# Side-chain changes in a nanobody directed at a Bacillota NUDIX domain protein

A protein surface that mixes aliphatic side chains with charges of both signs poses a double problem: a binder must cover nonpolar atoms without stripping water from charged groups that then find no partner. The surface examined here belongs to a NUDIX domain-containing protein from Bacillota, and the binder was a nanobody (VHH). None of these nanobodies was made or assayed, and all structures and binding effects are predictions.

Target sequence: MLEKLQGRKPTLIDMESYRRSAVVIPLMETENGYEVLFEVRAIGLKHQPGEICFPGGGCDRGEMPEAAALREICEELLLSSDQVLLEAPMDIFVSPFNMVIYPYLGTLKSYEGTYSRDEVLEIFTVPLRFFMENEPGIYYNKVYTEPPENFPWDKVRGGYRYRWNTGTYPVLFYEYKDRVIWGITARIMRNTVQLMRAAGWRIE

Starting nanobody: QVQLVETGGGLVQPGGSLRLSCTASGFSYKIKLMTWYRQAPGKQRELVAVIRTSDGYANYTDSVRGRFTISRDNTKNMVYLQMNSLKPEDTAVYYCNVNNGGSWGQGTQVTVSS

Predicted starting complex, target first:
């Protein structure tokens, strides 16, 4: 019955085939303003060892992204859940590579620089002001599709000459005291800055 | 200006040893992390070893664990890579890096051939 569909909230088509992750953009209040915390991933990790990222990880089956974000940051930084306040959901990152990331803006309370050596090699912070005052470098990768060899061209108007859509994939770069924060982490950070400005955040 | 200078590369037979050195200068901030990377012809630059300056914690990619040792000299702002039991697969240009930064030196060539 159509009544069972009423009031539903839409999701993304093929969501179960996507790798789902959640991250926290962690803010730390200091006497000189907010600082954004970043991790350097442990060398032993399967994905992106030694790279700069936000705390976070994969969502377990049936786990809400907000719960995954909180669980992962507490595990990685050795925090209790009452030390992390998830202030707001940020915009969802959807990649052309079957990946979805749910970012959350959060604040840390009484953080003493702890972290799990199994998952984190190092932490560092960057003033939020830096991201508010500096635009990232932006470079565009081309995105296109390549049909398989057994593609049924006889079922497509125009046949093998069909003009597939193409796109671009922005790759952003922030440089702070020679640290290079780039890629998806930089895109999430820039989008967060844009949302904070739209909400009336001021660096003064 | 940040400068990174790598030295100590050379030609060595399989099973041999080399010690690489890196001098970092021109930093106006604390160096918290020092790393070695390598790049073989036609391949991406890959992480090899890392050392955290605060406590000397070191770690390695699996392919070099047990054969390579990273160390540093706190007084000279230098990092070393002792490379033992070298294999042809270790042939690459070796680079050091600090704080995941965008500055790179020219690197030092290591060639392991019979």
């Amino acid at each position: 019955m159509l009544e069972k569909l009423q009031g539903r909230k839409p999701t993304l088509i093929d969501m179960e085939s996507y790798r789902r992750s959640a991250v926290v953009i962690p803010l730390m209040e200091t006497e000189n303003g907010y600082e954004v915390l970043f991790e350097v991933r442990a060398i032993g990790l399967k994905h992106q060892p030694g790279e700069i990222c936000f705390p976070g990880g994969g969502c377990d089956r049936g786990e809400m992204p907000e719960a995954a974000a909180l669980r992962e940051i507490c595990e990685e930084l050795l925090l209790s859940s009452d030390q992390v306040l998830l202030e707001a959901p940020m915009d969802i990152f959807v990649s052309p590579f079957n990946m979805v990331i749910y970012p959350y803006l959060g604040t840390l309370k009484s953080y003493e620089g702890t972290y799990s050596r199994d998952e984190v090699l190092e932490i560092f912070t960057v003033p939020l002001r830096f991201f508010m005052e500096n635009e990232p470098g932006i470079y565009y990768n081309k995105v296109y599709t390549e049909p398989p060899e057994n593609f049924p061209w006889d079922k497509v108007r125009g046949g093998y000459r069909y003009r597939w859509n193409t796109g671009t994939y922005p790759v952003l770069f922030y440089e702070y005291k020679d640290r290079v924060i780039w890629g998806i982490t930089a895109r999430i950070m820039r989008n967060t800055v844009q949302l904070m400005r739209a909400a009336g955040w001021r660096i003064e | 200006q940040v400068q990174l200078v790598e030295t100590g590369g050379g030609l060595v037979q399989p099973g041999g040893s080399l010690r690489l050195s890196c001098t970092a200068s021109g930093f106006s901030y604390k160096i918290k992390l020092m790393t070695w990377y390598r790049q073989a012809p036609g391949k991406q630059r890959e992480l090899v070893a890392v050392i955290r300056t605060s406590d000397g914690y070191a770690n390695y990619t699996d392919s070099v664990r047990g054969r390579f040792t990273i160390s540093r000299d706190n007084t000279k702002n230098m990092v070393y890579l002792q490379m033992n039991s070298l294999k042809p697969e270790d042939t690459a240009v070796y680079y050091c890096n600090v704080n995941n930064g965008g500055s790179w030196g020219q690197g030092t060539q290591v060639t392991v051939s019979s």

Numbering is sequential along each chain and follows no antibody scheme. Each mutant was built on, and compared with, the best design up to that point, called the current lead. The starting nanobody had no reliably modelled position on the target, so its residues had no assignable contacts.

## The three CDR loops

The first mutant combined N59R in CDR2 with S103Q in CDR3. The predicted change in binding was a decrease. The longer polar side chains yielded no dependable complex, and the starting design remained the current lead.

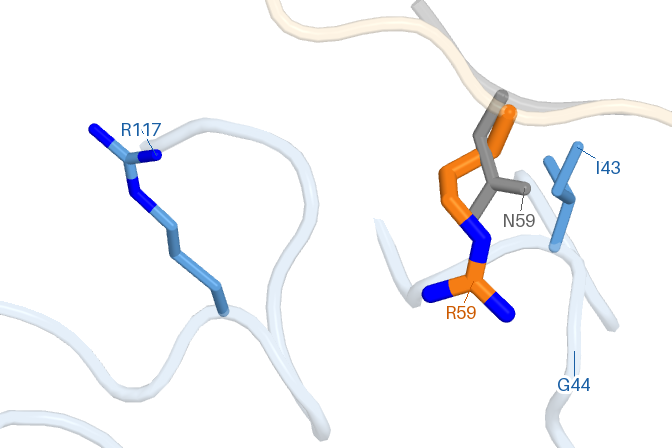
N59R near target I43, G44 and R117, with the old side chain in gray, the new one in orange and target residues in blue. In every panel, a dashed line is a polar contact in that particular model; the description keeps to bonds found in a majority of the models.

Y29D in CDR1 was paired with G102Y in CDR3, removing one aromatic ring and adding another. In their presence, modelled binding appeared diminished. The binding mode stayed unresolved, and neither change could be blamed individually.

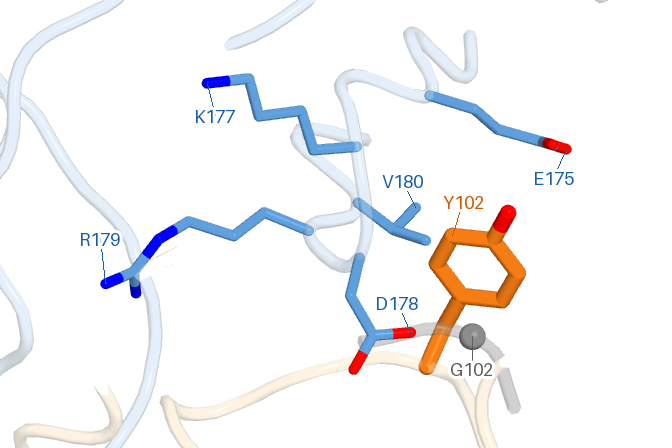
G102Y with target K177, D178, R179 and V180.

N100F replaced a small CDR3 amide with a phenyl ring. This mutant was classed as affinity-lowering in the prediction. Added hydrophobic surface was not enough here to define a complex.

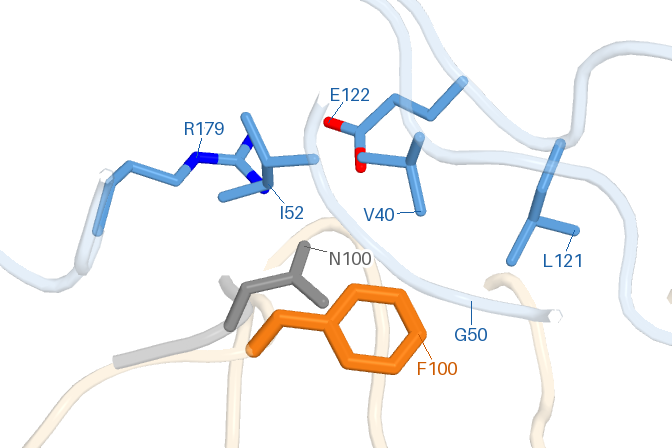
N100F with target V40, G50, L121 and E122.

N59I placed a branched nonpolar side chain in CDR2. Introduced into the starting design, it was a setback for predicted binding. No trustworthy contacts emerged to explain this.

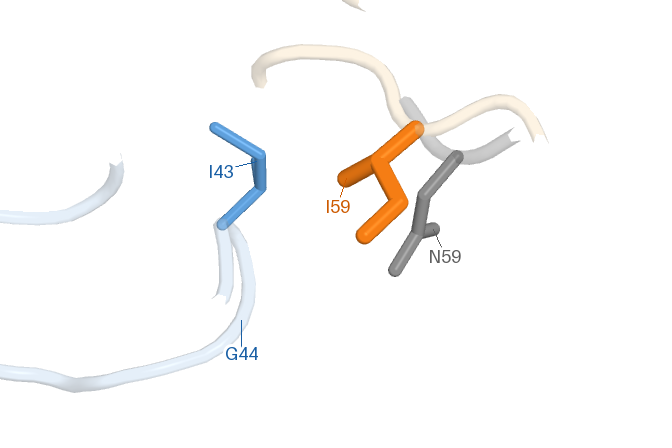
N59I with target I43 and G44.

Y57S removed a CDR2 ring and was accompanied by S103Q. The computed effect on binding was a decrease, and the nanobody's placement remained uncertain.

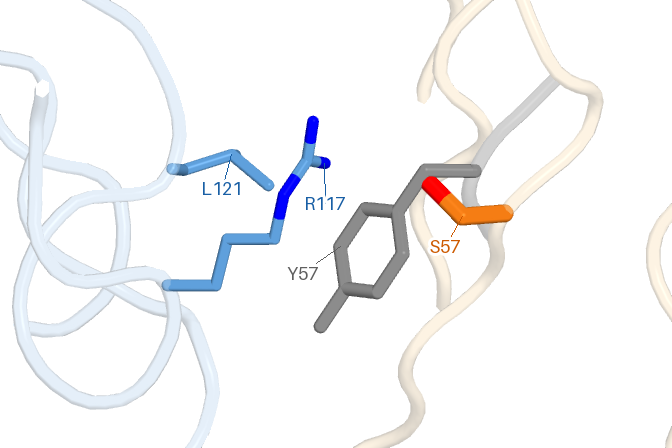
Y57S with target R117 and L121.

F27R in CDR1 and G101W in CDR3 added a charge and a bulky ring. With both present, predicted binding appeared weaker. This mutant also lacked a dependable complex and was set aside.

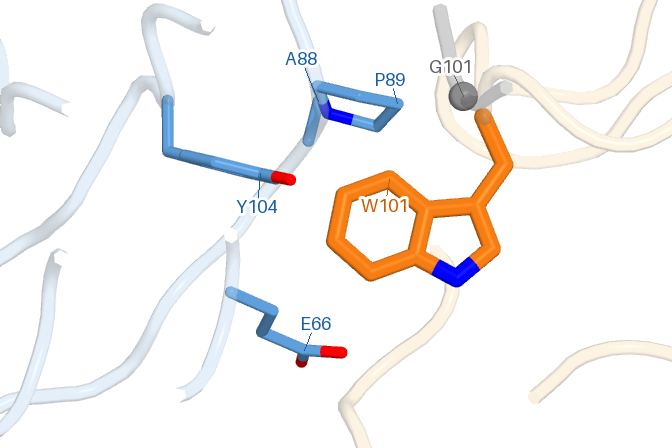
G101W with target E66, A88, P89 and Y104, with the old binder laid onto the new pose.

## The target segment from K177 to V180

Y29E exchanged the CDR1 tyrosine for a flexible acidic residue. It was classed as affinity-enhancing in the prediction and became the current lead. The complex was now well defined, with E29 resting against target K177. Attraction to the lysine may have helped, although no salt bridge was assigned. The earlier aspartate at this position was shorter and came with a second change, so it offered no clean comparison.

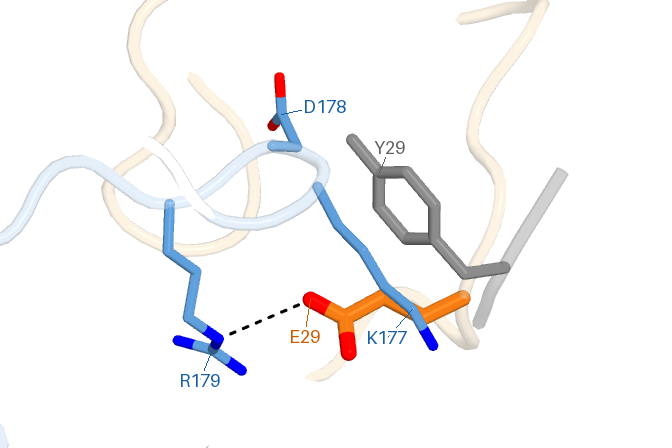
Y29E with target K177, D178 and R179.

Y57A and G102P altered a CDR2 tyrosine that lay against target R117 and L121, and a CDR3 glycine that grazed target D178 and V180. Together they were a major setback for predicted binding. The defined complex was lost. Removal of the ring, proline's restriction of the backbone, or both could have been responsible.

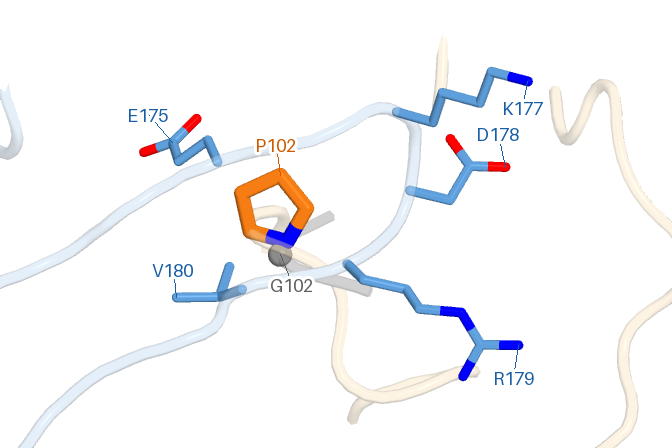
G102P with target K177, D178, R179 and V180.

## The V40 and L121 surface and its charged rim

The next mutant carried K32R, L33V, R52K and N100F. In CDR1, K32 had touched target E122, while L33 had lain against target V40, L121 and E122. In CDR2, R52 had hydrogen-bonded to target Y115 and the L121 backbone. N100 had contacted target V40 and I52, with hydrogen bonds to the backbone at G50 and V180. The predicted change in binding was a large increase, and all four changes entered the current lead.

Binder R32 now formed salt bridges with target E122 and D178, despite the nearby positive charge of R179. Binder F100 covered target V40, G50 and L121, whereas V33 made only marginal contact. K52 kept both hydrogen bonds of the arginine and added packing on target L121. Elsewhere, binder E29 moved from target K177 to D178, N99 traded contact with R179 for a hydrogen bond to D178, and G101 lost a backbone hydrogen bond to D178. Charge pairing beside a buried ring plausibly explained the gain, but the four contributions were not separable. Because N100F alone had lowered predicted binding in the starting design, any benefit from it seemed to depend on the other residues present.

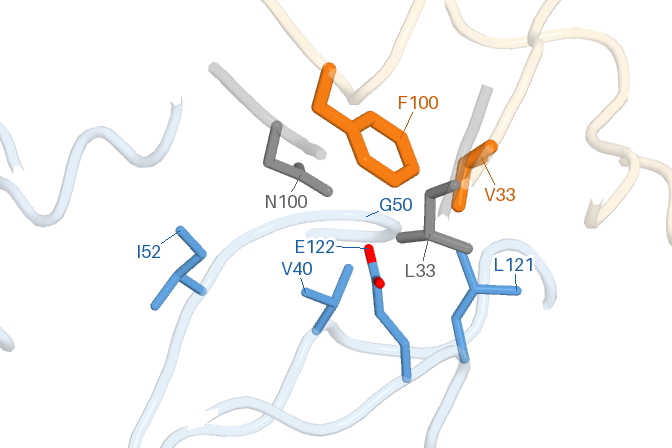
N100F and L33V with target V40, G50, I52, L121 and E122.

E29S, I31F, Y57A and F100N were then combined. E29 had touched target D178, I31 had no persistent partner, Y57 had contacted target R117 and L121, and F100 had covered the V40 patch. In the presence of these changes, modelled binding appeared greatly diminished. No reliable complex remained, possibly because two contacting rings had been removed at once.

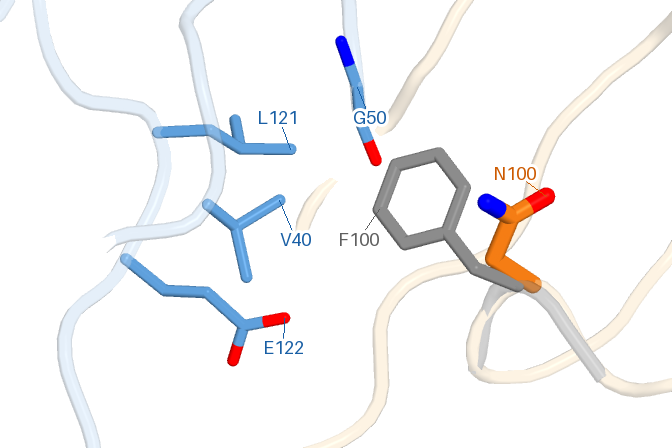
F100N with target V40, G50, L121 and E122, with the mutant laid onto the earlier design's pose.

V33L restored leucine where valine had only brushed target L121 and E122, and S54G trimmed a CDR2 residue with no lasting target contact. The mutant was classed as affinity-enhancing in the prediction and became the current lead. L33 remained a marginal contact, G54 gained none, and binder N59 lost its packing on target I43. The contacts therefore did not explain the gain.

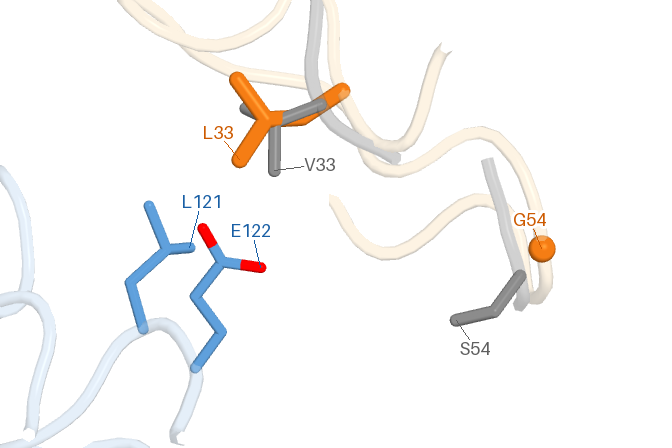
V33L and S54G with target L121 and E122.

E29Q, R32E, D55E and N59S altered four polar residues. R32 had bridged target E122 and D178, and D55 in CDR2 had formed a salt bridge with target R117. E29 had touched target D178, and N59 had skimmed target I43 and G44. Introduced into the current lead, the set was a severe setback for predicted binding. The nanobody no longer had a defined position. Placing glutamate at position 32 between two target acids was the likeliest cause, although that change was not examined alone.

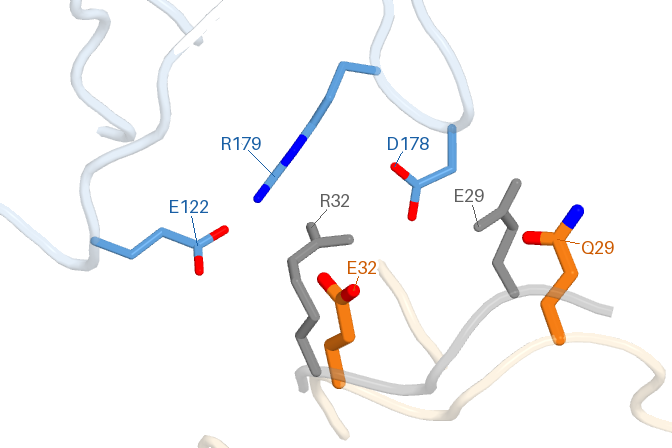
R32E and E29Q with target E122, D178 and R179.

Y57T and F100E replaced the ring lying on target R117 and the ring covering target V40, G50 and L121. The computed effect on binding was a large decrease, with no dependable complex. A carboxylate would be costly to bury on that nonpolar patch, particularly near target E122, but the missing tyrosine may also have contributed.

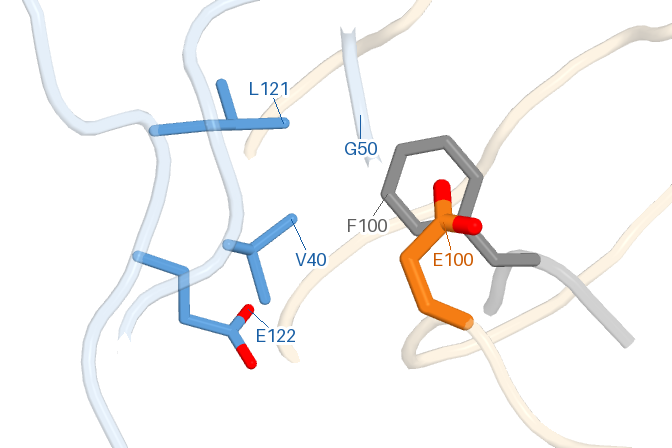
F100E with target V40, G50, L121 and E122.

## Contacts of CDR2 and CDR3

Y57S and N59D changed the tyrosine on target R117 and the asparagine at the edge of target I43 and G44. With this pair, modelled binding appeared diminished, although the complex stayed defined. S57 scarcely reached the arginine, while D59 settled against I43. The new contact probably did not compensate for the loss of a flat ring against the arginine side chain.

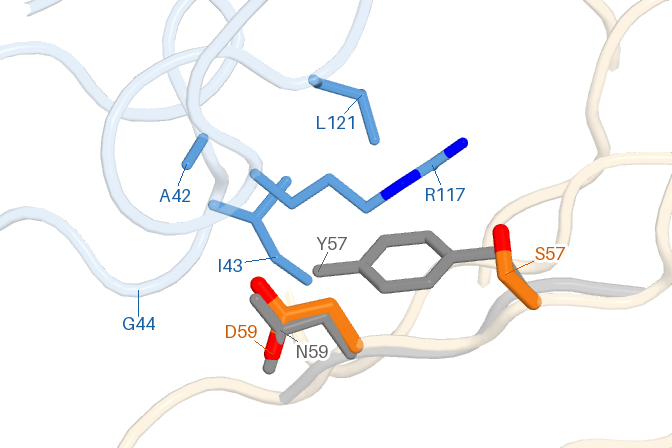
N59D and Y57S with target I43, G44, R117 and L121.

N99Q added one methylene to the CDR3 amide that hydrogen-bonded to target D178. It was classed as strongly affinity-lowering in the prediction. The complex could no longer be placed reliably. Since the functional group was unchanged, the position appeared to require the shorter reach of asparagine.

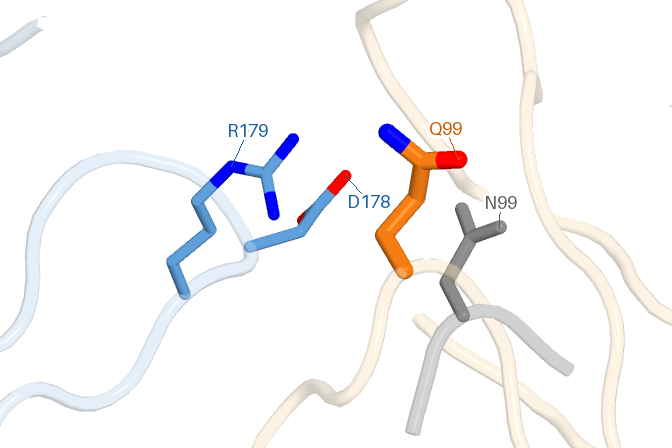
N99Q with target D178 and R179.

F100N, on its own, removed the ring from target V40, G50 and L121. Introduced into the current lead, it was a major setback for predicted binding. N100 made only glancing contacts with target V40, G50, I52 and D178 through V180. Binder E29 regained contact with target K177, and N59 with target I43, without offsetting the loss. This isolated reversion supported the inference that, in this background, nonpolar coverage by F100 was central to the interface.

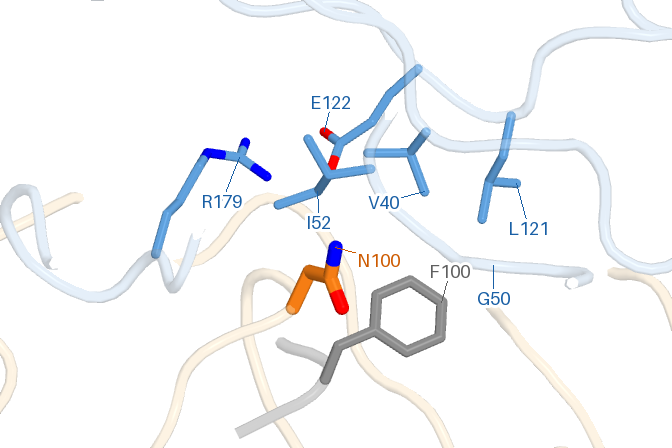
F100N with target V40, G50, I52, L121 and R179.

## The assembled interface

The best design overall was the lead obtained with V33L and S54G. It differed from the start by Y29E, K32R, R52K, S54G and N100F, had a confidently modelled interface, and was predicted to bind far better.

Final nanobody: QVQLVETGGGLVQPGGSLRLSCTASGFSEKIRLMTWYRQAPGKQRELVAVIKTGDGYANYTDSVRGRFTISRDNTKNMVYLQMNSLKPEDTAVYYCNVNFGGSWGQGTQVTVSS

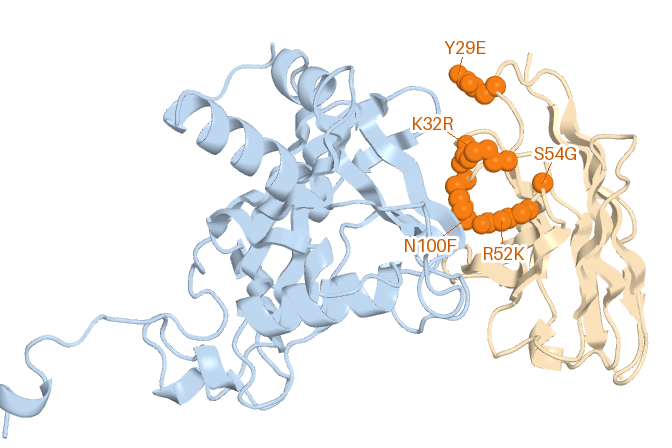
The whole final complex, with the target in pale blue, the binder in pale orange and the side chains that differ from the start as orange spheres.

The predictions favored a hydrophobic center surrounded by closely fitted polar groups. Single changes gave the clearest support for phenylalanine at binder position 100, over target V40, G50 and L121, and asparagine at 99, bonded to target D178. Glutamate at 29 was also favored over tyrosine, although its final place beside target D178 argued against simple charge attraction.

Combined changes and modelled contacts supported arginine at binder position 32 for target E122 and D178, lysine at 52 for target Y115 and the L121 backbone, and aspartate at 55 with tyrosine at 57 for target R117. Binder V50 and framework L47, which were never varied, provided aliphatic packing around target I43. Once this interface had formed, the predictions disfavored a polar or acidic residue at 100, a longer amide at 99 and, less certainly, an acid at 32 or a small side chain at 57.